# Fitting a minibinder to a bacterial DUF924 protein

A phenylalanine near the C-terminus of this bacterial DUF924 domain-containing protein sits at the end of a short helix, surrounded by hydrophobic side chains and two glutamates. A 73-residue minibinder was modelled against this patch. All structures and changes in binding described here were computed, and none was checked by experiment.

Target sequence: MSPQDILDFWFQETPSEQWFTSDPQFDATIRERFTDVWQQATRAELSGWRSTIRGRLAEIIVLDQFSRNIGRGTPAAFAQDAMALVLSQEATRTTEFTELTQQENNFLLMPMMHSESTVIHQAAECLFRKYGSEESYQFELKHKAIIDAFGRYPHRNEILARPSTPEEIAFLQEPGSSF

Starting binder: QDFFSSGDDNPVLVFLARHAMRKAGEDLGDPDKLDQARAVMALVKPAAEKNPELRETYEKLQARLEALEKAHQ

That phenylalanine, F171, met V12, F15 and L16 from the binder's first helix, while F3 in the binder's N-terminal loop lay against target L141, K142 and A145. Mutations always refer to the binder, and residues numbered above 73 always belong to the target. The starting design served as the first lead.

## 1. F15N/R22M

In the first helix, F15 rested on A170, F171 and E174, and R22 formed a salt bridge with E167. The mutant was a far poorer predicted binder, with no reliable pose. Losing the ring, the charge pair or both could have been responsible.

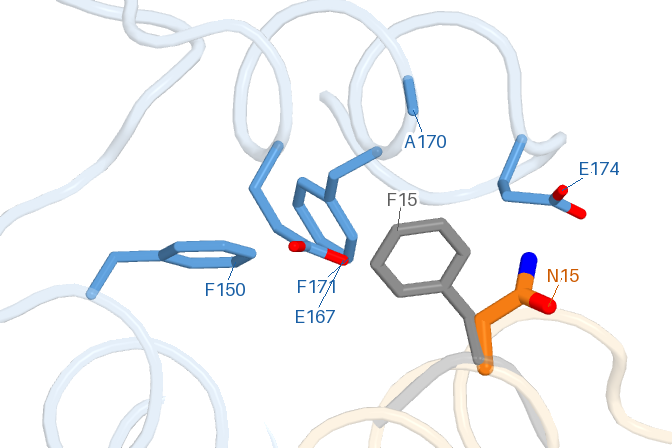
F15N laid onto the earlier pose near target F171, with the old side chain gray, the new one orange and target residues blue. In every panel, a dashed line is a polar contact in that particular model; the text follows the consensus of the predictions, so the two can differ.

## 2. F3P/F15W

These mutations replaced the rings lying on L141 and F171, respectively. The modelled interaction got weaker. P3 only grazed F139. W15 reached F150 as well as its former partners, but binder P11 lost P175 and H19 lost A149, suggesting that the larger ring nudged the helix.

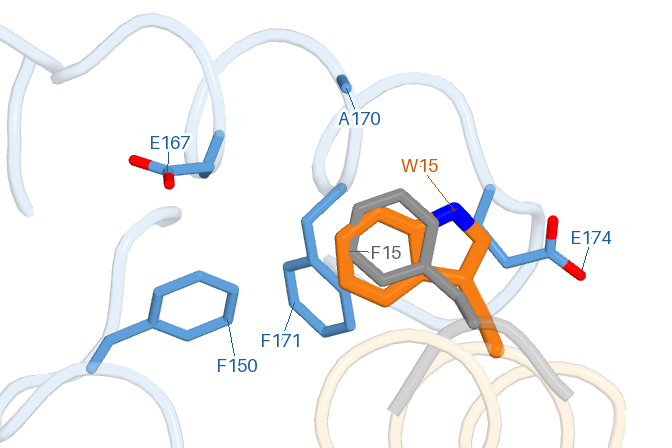
F15W beside target F150, A170, F171 and E174.

## 3. D2N/S5A

In the N-terminal loop, D2 brushed L141 and S5 had no lasting partner. The pair was predicted to improve binding and became the current lead. N2 and A5 touched the target no more than their predecessors had, so the contacts do not explain the gain.

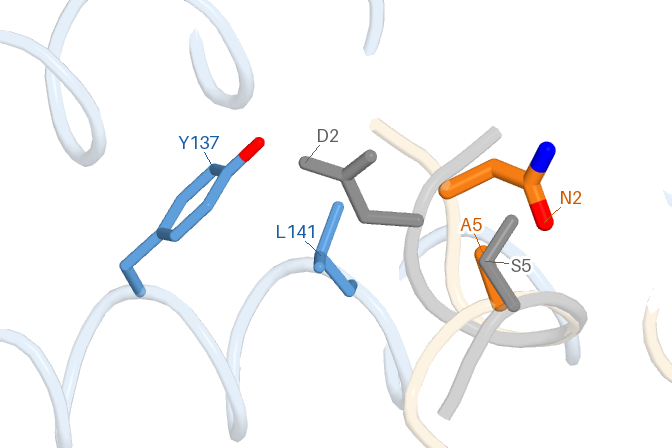
D2N/S5A with target Y137 and L141.

## 4. F3Y/F15Y

Each mutation added a hydroxyl, one to the ring on L141 and one to the ring on F171. The mutant ranked level with the current lead and was not kept. Y3 hydrogen-bonded to D148 and binder K23 paired with E167, but Y15 lost A170 and P11 left E174 and P175. Gains and losses may have cancelled.

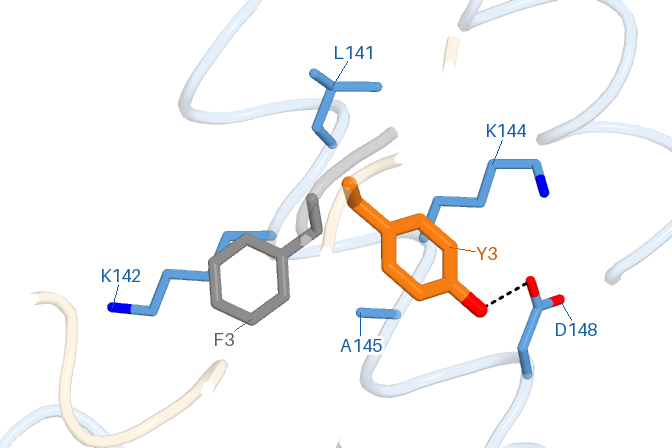
F3Y beside target L141, A145 and D148.

## 5. L16F/R22N

L16 nestled among A145, I146, F150 and F171, while R22 paired with E167. This mutant ranked far lower and could not be placed with confidence. Phenylalanine may have crowded the leucine's niche, although the salt bridge was removed too.

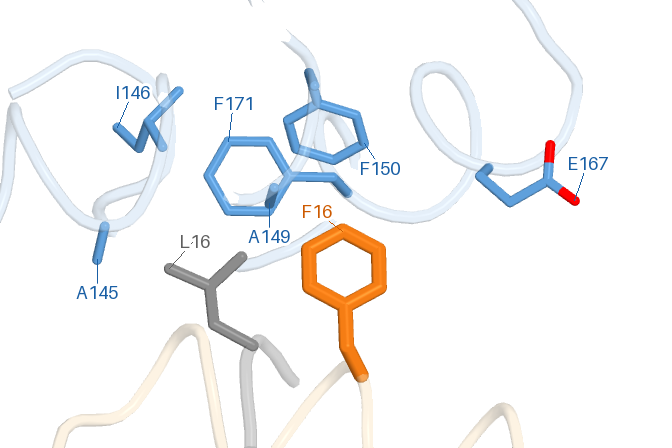
L16F among target A145, I146, F150 and F171.

## 6. Q1R/F15L

The terminal Q1 skimmed E125, Y137, Q138 and L141, whereas F15 lay firmly on the F171 patch. The changes were predicted to impair binding severely, and no dependable pose emerged. Leucine is hydrophobic but lacks a ring's broad face, which may have mattered here.

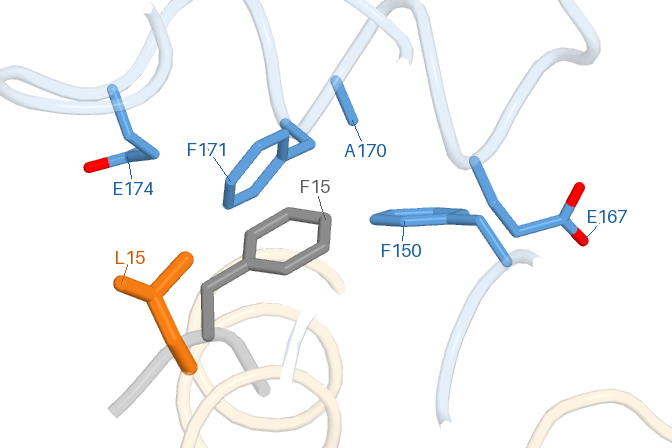
F15L near target A170, F171 and E174.

## 7. Q1S/F3I

Q1 had only glancing contacts, while F3 spanned L141, K142 and A145. The result was a poorer predicted binder. S1 gained a backbone hydrogen bond to E125, but I3 held only L141 and P11 lost E174. The new bond apparently did not repay the lost packing.

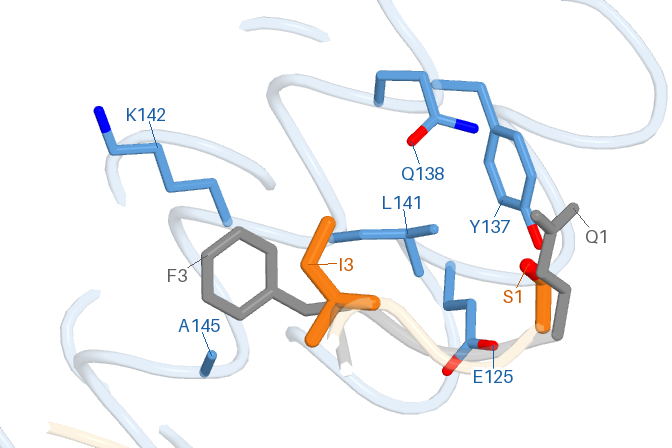
Q1S/F3I with target E125, L141, K142 and A145.

## 8. N2T/P11A

N2 lightly touched L141, and P11, at the start of the first helix, lay on E174 and P175. The modelled interaction got much stronger, and this mutant became the current lead.

The pose shifted. T2 made a backbone hydrogen bond to H143 and settled against F179, while F3 left the L141 surface for the target's F20, M110, M113 and F139. A11 kept P175, binder D9 formed a salt bridge with K142, and V12 gained S177. Lodging the loop in a hydrophobic cluster plausibly drove the gain, but neither mutation was tested alone.

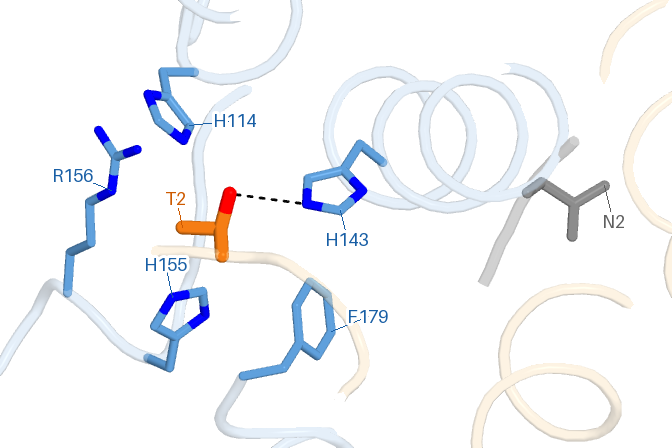
N2T near target H143 and F179, with the old binder laid onto the new pose.

## 9. T2V/F15L

T2 now engaged H143 and F179, and F15 still covered A170, F171 and E174. The mutant ranked much lower. V2 only skirted its neighbours, without the hydrogen bond, and L15 retained just F171. D9 also lost packing on K142, and L16 on A145. Valine matches threonine in shape, so the hydroxyl may have helped seat the loop, though the missing ring could also explain the drop.

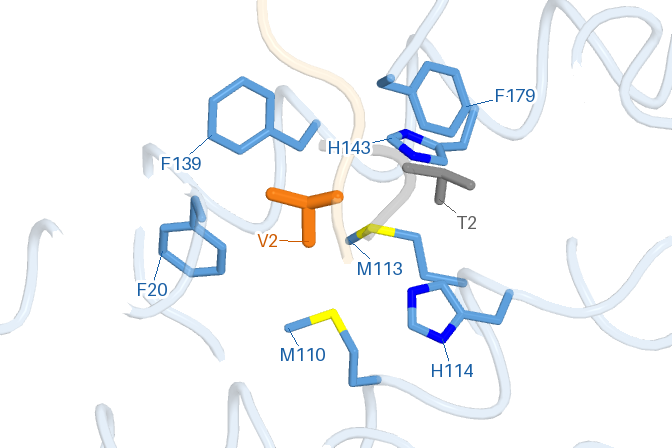
T2V beside target H143 and F179.

## 10. Q1H/V12Q

Q1 hovered near the target's W19, F20, Q65, R68, H114 and F179, while V12 fitted against F171, G176 and S177. Predicted binding fell sharply, leaving no trustworthy pose. A long, polar glutamine probably suited the close fit at position 12 poorly, though H1 may have contributed.

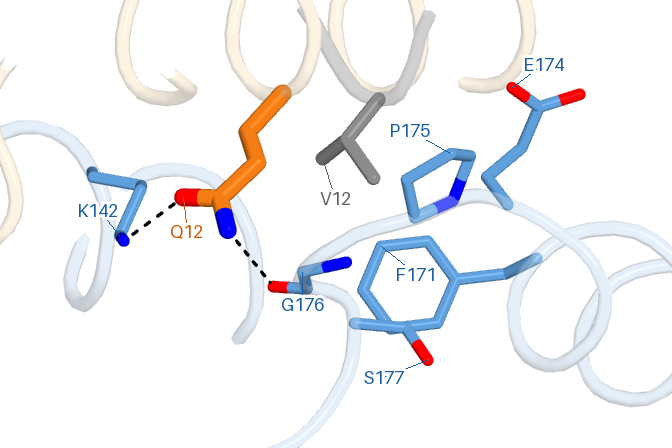
V12Q near target F171, G176 and S177.

## 11. F15L/L43R

F15 covered the F171 patch, and L43 in the second helix leaned on L141 and K142. This was a much poorer predicted binder, with its placement unresolved. Besides losing the ring, it put a positive charge where K142 could repel it.

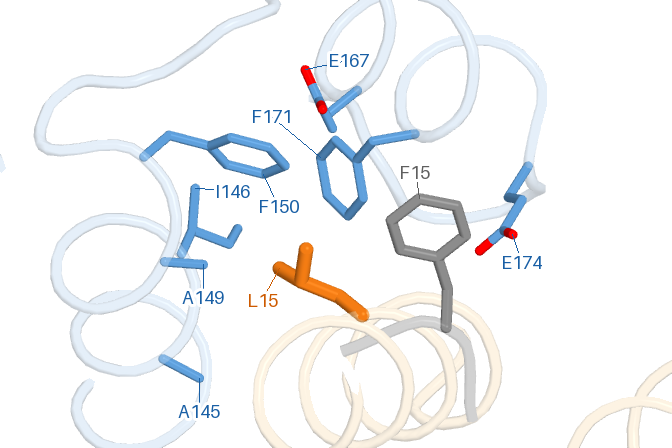
F15L with target F150, F171 and E174.

## 12. D8E/D9L

Just before the first helix, D8 grazed P175 and G176, and D9 paired with K142. The modelled interaction weakened. The longer E8 packed against P175 and G176, and L9 still touched K142 but could form no salt bridge. That lost charge pair was the likeliest cost.

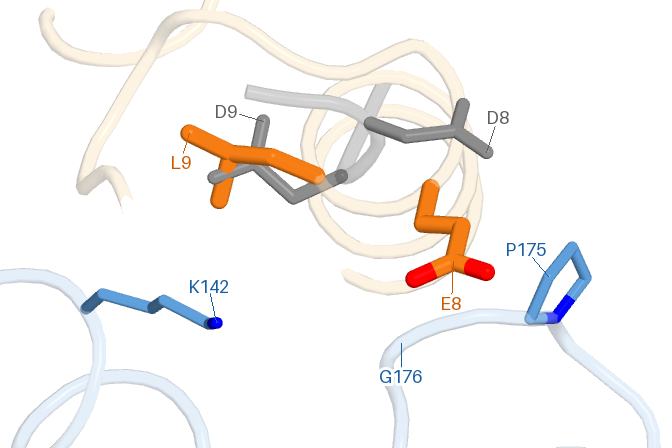
D8E/D9L beside target K142, P175 and G176.

## 13. F3M/F4Y

F3 occupied the hydrophobic cluster, with F4 alongside on F139. Predicted binding was essentially unchanged, and the current lead stayed. M3 moved to H143, while Y4 took over the target's F20, M110, M113 and F139. The cluster thus seemed to accept a ring from either position.

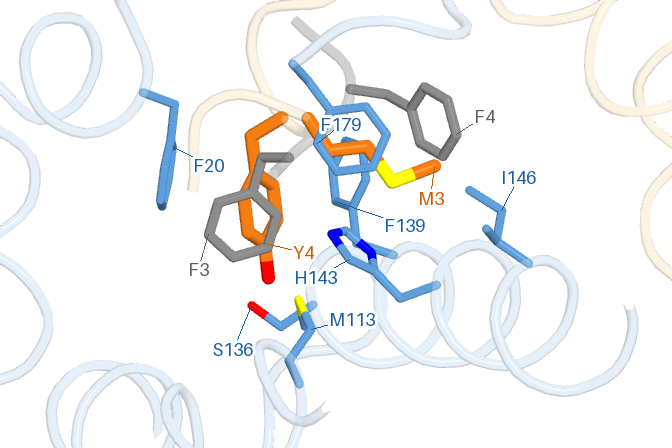
F3M/F4Y with target F20, M113, F139 and H143.

## 14. L16F/L43H

L16 contacted A145, I146 and F171, and L43 contacted L141 and K142. Replacing both was predicted to impair binding greatly, and the pose became uncertain. Rigid rings may have fitted poorly where leucines had served.

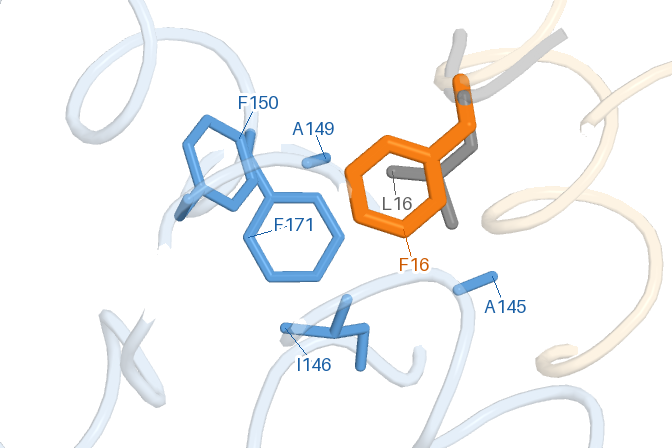
L16F against target A145, I146 and F171.

## 15. D9Y/L16Y

D9 supplied the salt bridge to K142, and L16 the packing between A145, I146 and F171. The mutant ranked far below the current lead and had no convincing pose. It gave up the charge pair and probably overfilled the space at position 16.

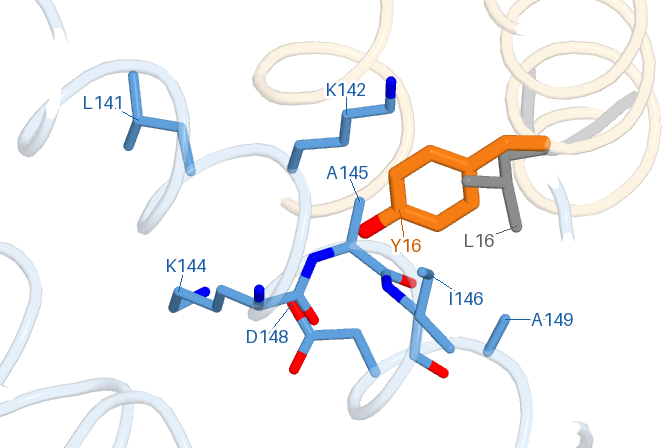
L16Y laid onto the earlier pose, near target A145, I146 and A149.

## 16. L13A/R22K

L13 in the first helix lay against K142, while R22 by now only brushed E167. The modelled interaction became far weaker. K22 remained marginal, A13 lost touch with the target, and the pose shifted. F3 returned to L141, K142 and A145, V12 lost S177, and binder H19 and K23 lost their polar bonds to E167. L13 may therefore have braced the newer pose, although its effect was not isolated.

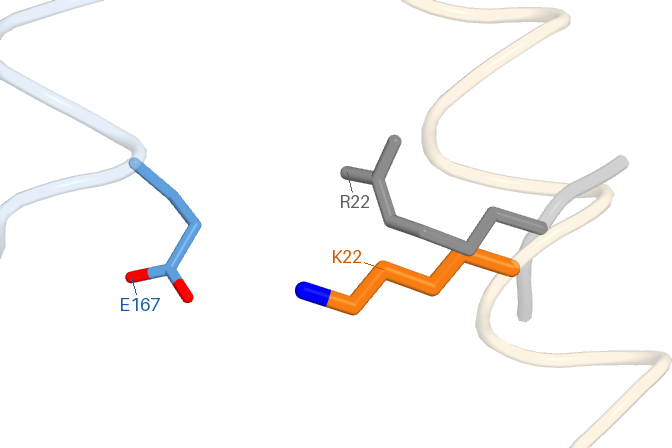
R22K near target E167.

## 17. A11I/L16F

A11 sat on P175, and L16 beside I146 and F171. Enlarging both gave a far poorer predicted binder with no credible pose. Every mutant with a ring at position 16 had fared similarly, which suggested crowding, although each carried a second mutation.

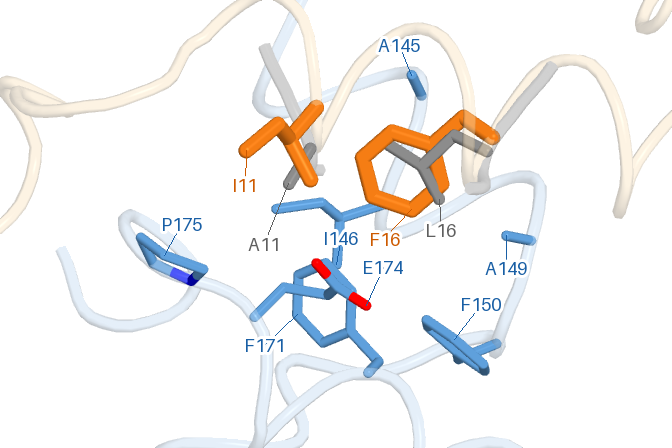
A11I/L16F with target I146, F171 and P175.

## What the target asks of a binder

The best design was mutant 8, which carried D2N/S5A followed by N2T/P11A, for a net change of D2T/S5A/P11A. It ranked far above the start, with a confidently predicted interface.

Final binder: QTFFASGDDNAVLVFLARHAMRKAGEDLGDPDKLDQARAVMALVKPAAEKNPELRETYEKLQARLEALEKAHQ

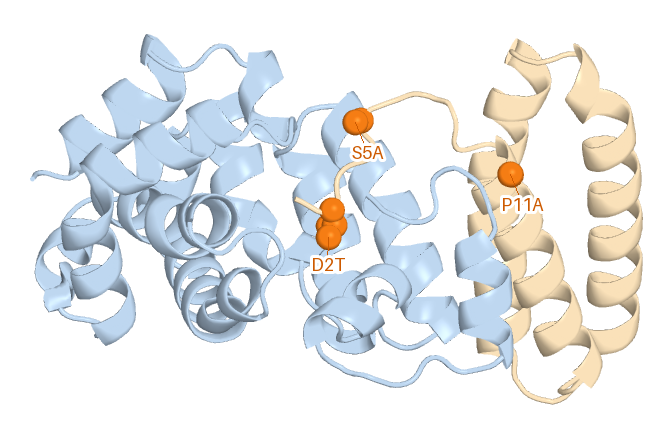
The final complex, with the target pale blue, the binder pale orange and side chains that differ from the start as orange spheres.

The predictions favor a binder that covers two hydrophobic patches. Around target F171, they favor a compact valine at binder position 12, leucine at 16 and phenylalanine at 15, where tyrosine may be tolerated. At the second patch, they favor an aromatic ring from position 3 or 4 among the target's F20, M110, M113 and F139. The best pose also had threonine at 2 beside H143 and F179, and alanine at 11 on P175.

Between the patches, target K142 was best served by aspartate at 9 and leucines at 13 and 43. At the edge, binder H19 and K23 provided polar partners for E167.

The predictions argue against rings at 16, smaller side chains or tryptophan at 15, a long polar residue at 12, and removing the charge at 9 or the leucines beside K142. Because all mutations came in pairs, these preferences are inferences, firmest at positions 15 and 16, where the pattern recurred with different partners.